The target is a toxin from unclassified Candidatus Margulisiibacteriota.

Target sequence: MKYTFSTHFLERLEERNISIEDVAALVYGEVDTIIVPSKTDEEIYLRLGFIRGKGLAVIVNRVTGVLVTVRRMRTNEERLF

Starting antibody Fv, with each chain numbered sequentially: VH: EVQLVESGGGLVQPGGSLRLSCAASGFTFSFFINHWVRQAPGKGLEWVAYILPGFSHTSYADSVKGRFTISADTSKNTAYLQMNSLRAEDTAVYYCARTILLGKNEEESYPLYWGQGTLVTVSS VL: DIQMTQSPSSLSASVGDRVTITCRASQSINDRLAWYQQKPGKAPKLLIYSASTLQSGVPSRFSGSRSGTDFTLTISSLQPEDFATYYCQQKSSSLRLTFGQGTKVEIK

Folding the sequences together gives this model.
Amino acid sequence: MKYTFSTHFLERLEERNISIEDVAALVYGEVDTIIVPSKTDEEIYLRLGFIRGKGLAVIVNRVTGVLVTVRRMRTNEERLF
Amino acid sequence: EVQLVESGGGLVQPGGSLRLSCAASGFTFSFFINHWVRQAPGKGLEWVAYILPGFSHTSYADSVKGRFTISADTSKNTAYLQMNSLRAEDTAVYYCARTILLGKNEEESYPLYWGQGTLVTVSS
Amino acid sequence: DIQMTQSPSSLSASVGDRVTITCRASQSINDRLAWYQQKPGKAPKLLIYSASTLQSGVPSRFSGSRSGTDFTLTISSLQPEDFATYYCQQKSSSLRLTFGQGTKVEIK
Repeated sequence: MKYTFSTHFLERLEERNISIEDVAALVYGEVDTIIVPSKTDEEIYLRLGFIRGKGLAVIVNRVTGVLVTVRRMRTNEERLF
Repeated sequence: EVQLVESGGGLVQPGGSLRLSCAASGFTFSFFINHWVRQAPGKGLEWVAYILPGFSHTSYADSVKGRFTISADTSKNTAYLQMNSLRAEDTAVYYCARTILLGKNEEESYPLYWGQGTLVTVSS
Repeated sequence: DIQMTQSPSSLSASVGDRVTITCRASQSINDRLAWYQQKPGKAPKLLIYSASTLQSGVPSRFSGSRSGTDFTLTISSLQPEDFATYYCQQKSSSLRLTFGQGTKVEIK
């Protein structure tokens, strides 16, 4: 699946000090990931993984392939690993 | 060995158009950024644009927005720069350069692969 | 956007001299900086990445260092093949490349 960016996605990366290389590794790379579906939007899921020691969560629209936003994992998400 | 070869430069009048090509050989990475960087005679390096084909994403320097369009044909391992409404200040050697997003080596996340450049001259 | 201020714009030096070139970033970039060498008619060549890591095949007389937002390229003993123009380049999460204006190292 080919992914695209939401409006302002790259601004979010800069604000949160997350590199595009880490995002690419999470969504296209061969890394261990956990998929968590959204409870409120059946088109949305979280893709969780550790990249270079950083826990990341990418919010993805599975229907459109849009990367909605990205953030660090929360403590309860890190425990899933 | 990775090689990038630019082509399509030449002499053009102000207001004219040119299309530059950057053909890659020996480049087997699926996830990369293709940059165009230009250098006016006797001047420094100026970033122009990039394409990130894996995310269908492009970005442009303010000096070229609305006039230049970057694209890629990944099946031909080739990137393009369509330059319209050319101005004298666009006169430069145009280099293509690539970085790797999912490379194993840290140096590849910097512009490691460069072509030898193609000259664009915009003059009446 | 992050600005890179490179100094000096040019210098004259003799073979054997120690040469120091600096770049200052307008805000923190951690170690996300590279140094390139460019000879006339040639594309830039990567010398140092991640502020201080020497690219394979680059002589050990080249070194890089960082102090906060100040970055330094040092050539410990200048050789004839080192007369060239040097650029710093910052790596940004926005993916845009930002180059310093260059430092031309000329023979005295």

All structures and binding outcomes here are predictions, with no experimental measurements behind them.

## Light 91

What does light K91D do to the starting design? Predicted affinity decreases sharply. Light Lys91, in CDR-L3, forms a salt bridge with target Glu21, while the variant cannot be placed reliably. Aspartate probably turns that attraction into repulsion. The starting design stays.

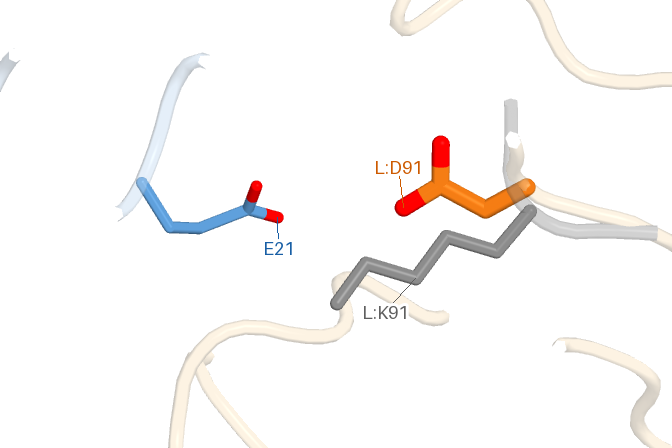
Light K91D overlaid on the earlier pose near Glu21, with the old side chain gray, the new one orange and target residues blue. The close-ups each come from a single predicted structure, whose polar contacts are dashed; the text goes by what most predictions agree on, which may be fewer bonds.

## Heavy 31

How does heavy F31V compare? It ranks higher in predicted binding and becomes the best design so far. Valine, like phenylalanine, rests against target Tyr28 from CDR-H1, and heavy Leu101 gains a contact with target Ile20. The smaller side chain may let neighboring loops settle closer.

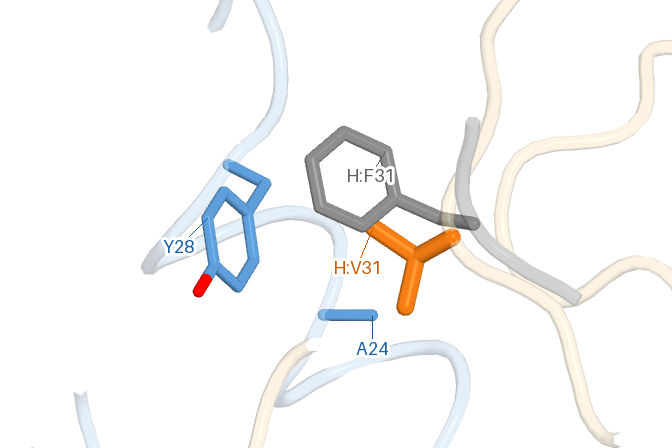
Heavy F31V beside target Ala24 and Tyr28.

## Light 32 and 95

What follows from light R32S + L95P? Predicted binding is essentially unchanged, and neither replacement is kept. Position 32, in CDR-L1, has no lasting contact with either side chain. In CDR-L3, proline gives up leucine's packing against target Leu10 and Ile20, while light Ser93 picks up target Leu13, perhaps compensating.

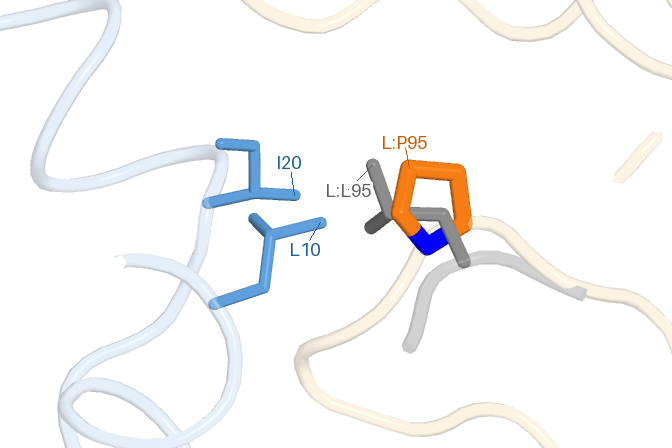
Light L95P with target Leu10 and Ile20.

## Heavy 102

What happens with heavy L102V? A large predicted loss follows, so leucine stays. From CDR-H3, heavy Leu102 lies against target Ala24, Ala25 and Tyr28. The variant has no dependable binding pose, suggesting that the shorter, beta-branched valine cannot cover this helix surface.

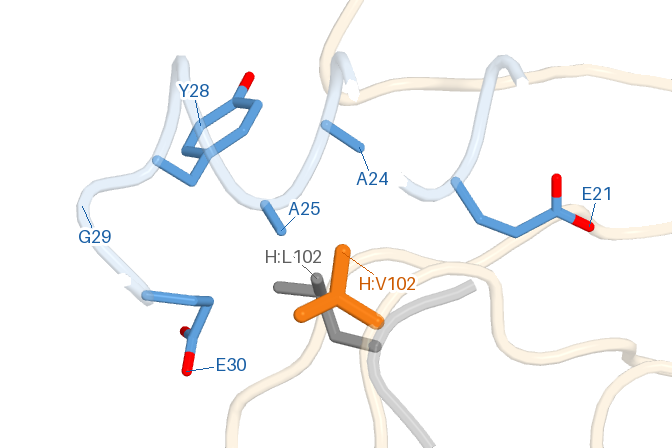
Heavy L102V near target Glu21, Ala24, Ala25, Tyr28, Gly29 and Glu30.

## Heavy 55

Where does heavy F55Y rank? It falls far below the best design so far in predicted binding and is dropped. Heavy Phe55, in CDR-H2, nestles among target Tyr3, Phe5, Val23, Ala24, Val27, Tyr28 and Leu67. With tyrosine the placement becomes uncertain, plausibly because this hydrophobic pocket offers the hydroxyl neither room nor a partner.

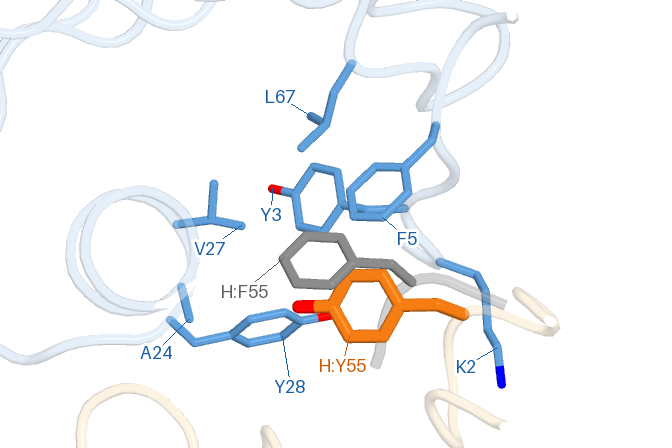
Heavy F55Y overlaid on the earlier pose, among target residues including Tyr3, Phe5, Tyr28 and Leu67.

## Heavy 99

What is the effect of heavy T99K? Predicted affinity increases, and the replacement joins F31V. Threonine at this CDR-H3 position makes no persistent contact, whereas lysine reaches target Glu21 with a second salt bridge, the likely source of the gain. Heavy Leu52 also picks up target Ile20 and heavy Leu102 target Gly29, while heavy Phe55 loses target Val27.

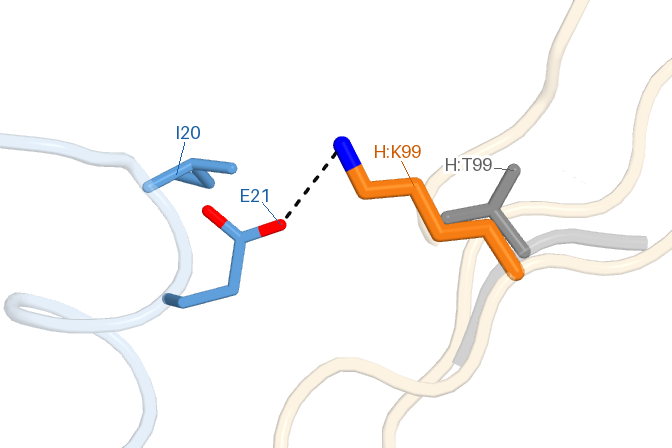
Heavy T99K with target Ile20 and Glu21.

## Heavy 55 again

How does heavy F55Y fare with heavy Lys99 present? Predicted binding is again greatly reduced, and phenylalanine stays. Its ring here contacts target Phe5, Val23, Ala24, Tyr28 and Leu67, but the tyrosine variant yields no trustworthy pose. The extra salt bridge apparently cannot offset a poor fit in this pocket.

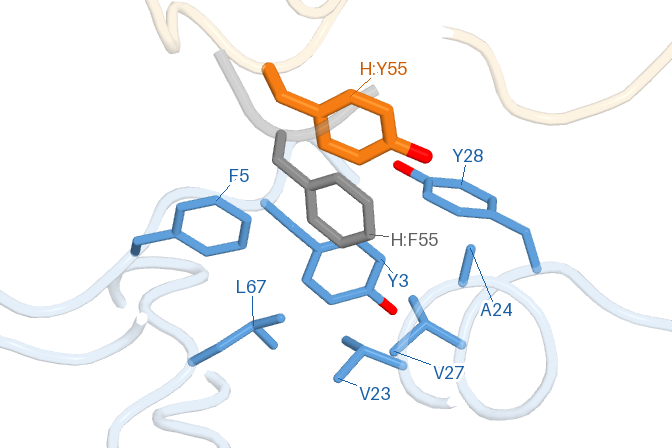
Heavy F55Y overlaid on the earlier pose, near target Phe5, Val23, Ala24, Tyr28 and Leu67.

## Heavy 31 and 109

What comes of heavy V31L + S109T? Predicted affinity holds about level, so the pair is left behind. Leucine keeps valine's contact with target Tyr28 and adds target Ala24. In CDR-H3, threonine meets target Glu21 just as serine does. Heavy Phe55 loses target Val23, so the small shifts may cancel.

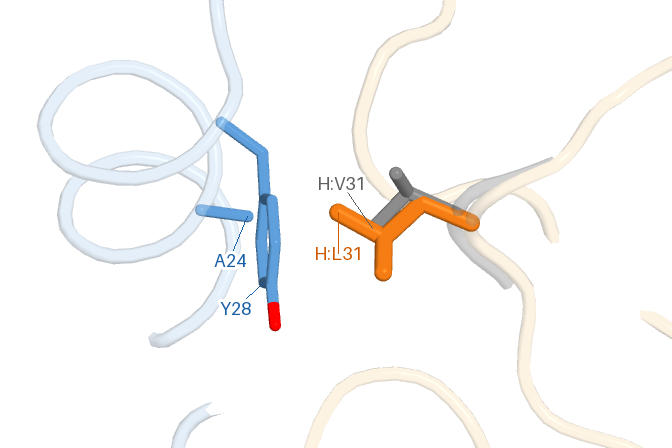
Heavy V31L against target Ala24 and Tyr28.

## Heavy 55 and light 32

What do heavy F55M + light R32Q produce? The result is a steep predicted loss, and both are discarded. Beforehand, heavy Phe55 fills its pocket and light Arg32 now hydrogen-bonds to target Asn17. Afterward, no pose is convincing. Flexible methionine may substitute poorly for a flat ring, but the two replacements cannot be judged separately.

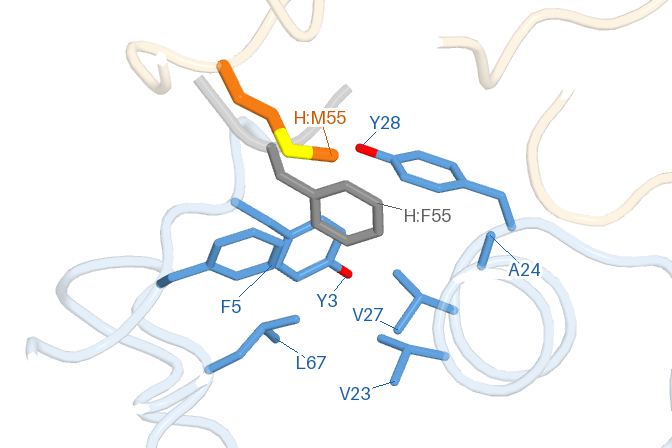
Heavy F55M overlaid on the earlier pose, near target Phe5, Val23, Ala24, Tyr28 and Leu67.

## Heavy 57 and 109

How does heavy H57A + S109I compare? Predicted binding is improved, and both carry forward. In CDR-H2, alanine retains histidine's contact with target Phe5 but not Leu10. Isoleucine keeps serine's contact with target Glu21 and adds Arg52.

Heavy Glu106 now meets target Gly29 and hydrogen-bonds to the backbone of target Glu30, despite their like charges. Heavy Leu52 loses target Ile20, and heavy Phe55 loses target Val23 and Ala24. The wider CDR-H3 footprint may outweigh those losses, though neither replacement can be credited alone.

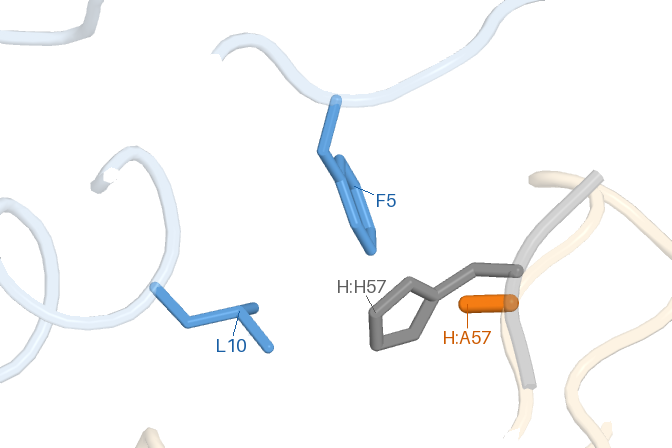
Heavy H57A with target Phe5 and Leu10.

## Heavy 54

What does heavy G54L change? Predicted affinity drops steeply, so glycine remains. Leucine preserves this CDR-H2 position's backbone hydrogen bond to target Tyr28 and adds packing against it. Heavy Phe55 and Lys99 gain packing too, but heavy Glu106 loses its hold on target Gly29 and Glu30. The added bulk may strain the loop or shift the binder.

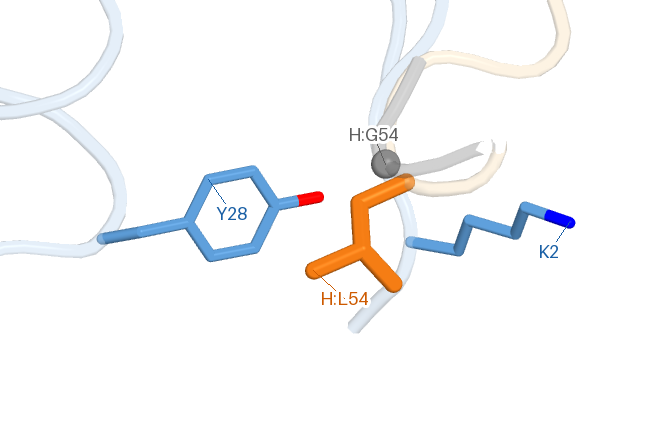
Heavy G54L near target Lys2 and Tyr28.

## Heavy 101

Where does heavy L101Y land? It scores far below the best design so far in predicted binding and is set aside. Heavy Leu101, in CDR-H3, presses against target Ile20 and Glu21. The variant's position on the target is unresolved, probably because the larger ring crowds this helix.

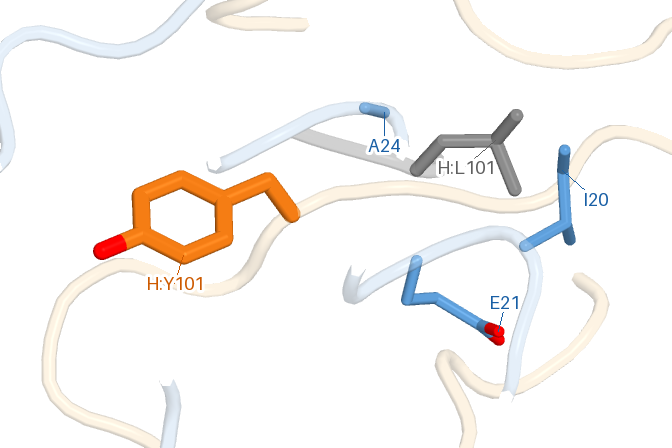
Heavy L101Y overlaid on the earlier pose by target Ile20, Glu21 and Ala24.

## Heavy 55 and 100

What results from heavy F55N + I100L? Predicted binding is much reduced, and neither is retained. Heavy Phe55 contacts target Tyr3, Phe5, Tyr28 and Leu67, while heavy Ile100, in CDR-H3, only grazes target Glu21. The variant finds no reliable pose. Small, polar asparagine in a hydrophobic pocket is the likelier cause, though it is not tested alone.

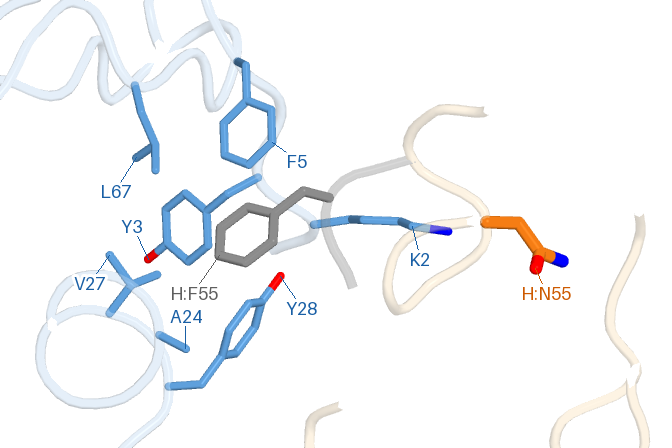
Heavy F55N overlaid on the earlier pose, near target Tyr3, Phe5, Tyr28 and Leu67.

## Heavy 108

What is the outcome of heavy E108S? It brings a large predicted loss, and glutamate stays. Heavy Glu108, in CDR-H3, merely brushes target Arg52, yet with serine the complex cannot be modelled with confidence. The contacts do not explain this, though loop shape or longer-range charge attraction might.

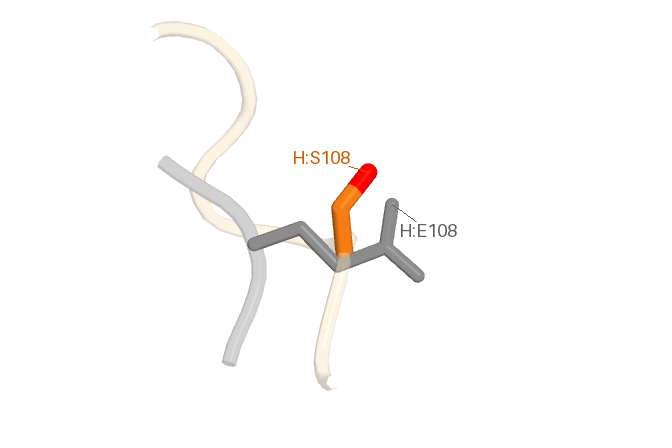
Heavy E108S, with no target residue near enough to be drawn.

## Isoleucine at heavy 55

How does heavy F55I fare? Predicted affinity decreases greatly, so phenylalanine is kept. Its contacts with target Tyr3, Phe5, Tyr28 and Leu67 give way to an uncertain pose. Since isoleucine is also hydrophobic, the pocket seems to need the ring's shape and reach as well.

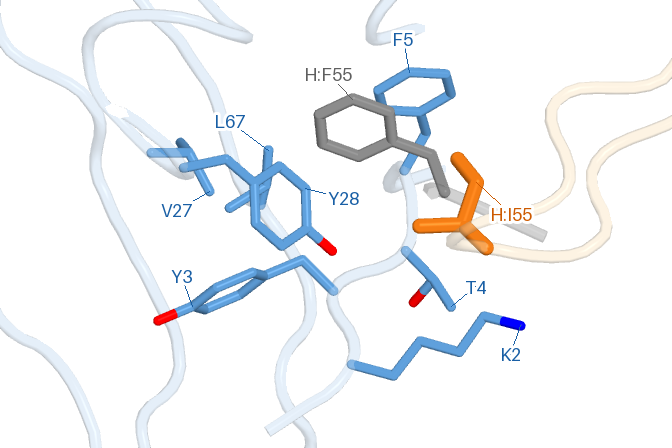
Heavy F55I overlaid on the earlier pose, near target Tyr3, Phe5, Tyr28 and Leu67.

## Heavy 106

What does heavy E106Q do? Predicted binding is about the same, and the replacement is not adopted. In CDR-H3, glutamine keeps glutamate's packing against target Gly29 and Glu30 and its hydrogen bonds with the Glu30 backbone and target Arg52. It removes the like-charge pairing with Glu30 but loses a bond to the target Val31 backbone, and light Asn30 releases target Asn17. These effects may balance.

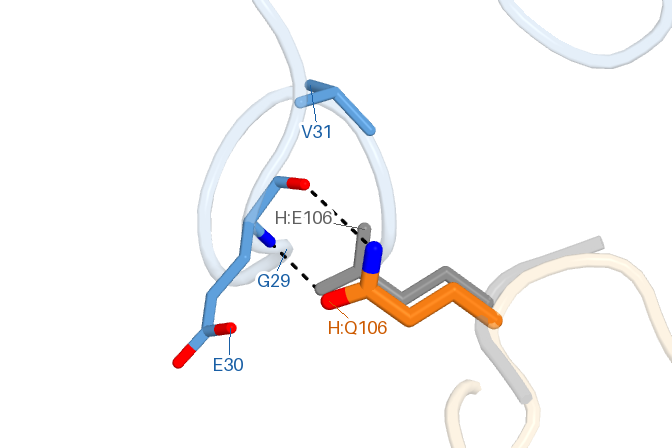
Heavy E106Q beside target Gly29, Glu30 and Val31.

## Heavy 109

Where does heavy I109L rank? It ranks lower in predicted binding, leaving isoleucine in place. Leucine keeps target Glu21 but loses Arg52, and heavy Glu106 leaves target Gly29 and Glu30. Heavy Leu52 and Phe55 recover the contacts they lost with H57A + S109I. Isoleucine's shape may help hold CDR-H3 against the target's loops.

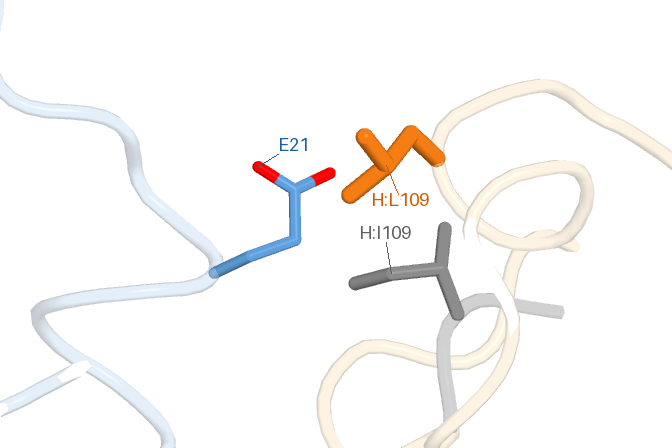
Heavy I109L near target Glu21, with the earlier binder overlaid on the new pose.

## What the target wants

The best design overall carries heavy F31V + H57A + T99K + S109I and ranks far higher than the start in predicted binding, with a confidently modelled interface.

Its sequence: VH: EVQLVESGGGLVQPGGSLRLSCAASGFTFSVFINHWVRQAPGKGLEWVAYILPGFSATSYADSVKGRFTISADTSKNTAYLQMNSLRAEDTAVYYCARKILLGKNEEEIYPLYWGQGTLVTVSS VL: DIQMTQSPSSLSASVGDRVTITCRASQSINDRLAWYQQKPGKAPKLLIYSASTLQSGVPSRFSGSRSGTDFTLTISSLQPEDFATYYCQQKSSSLRLTFGQGTKVEIK

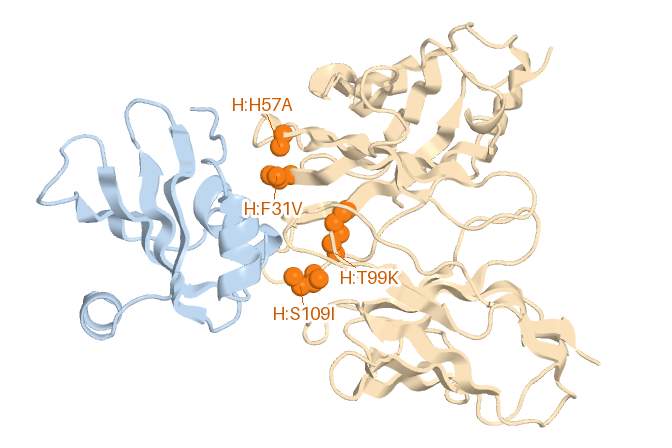
The final complex, with the target pale blue, the binder pale orange and side chains that differ from the start as orange spheres.

The predictions favor phenylalanine at heavy 55, in the pocket formed by target Tyr3, Phe5, Tyr28 and Leu67, with glycine beside it at heavy 54. They favor leucines at heavy 101 and 102 along the helix from target Ile20 to Tyr28, and lysines at heavy 99 and light 91 to pair with target Glu21. Heavy 31 suits a modest aliphatic side chain. Isoleucine at heavy 109, introduced with alanine at heavy 57, is preferred to leucine near target Arg52. Heavy 106 accepts glutamate or glutamine for bonding to the target backbone.

The predictions argue against a negative charge at light 91, bulk at heavy 54 or 101, and a shorter side chain at heavy 102. Every variant replacing heavy Phe55 fares much worse, and heavy Glu108 is best retained despite its slight contact.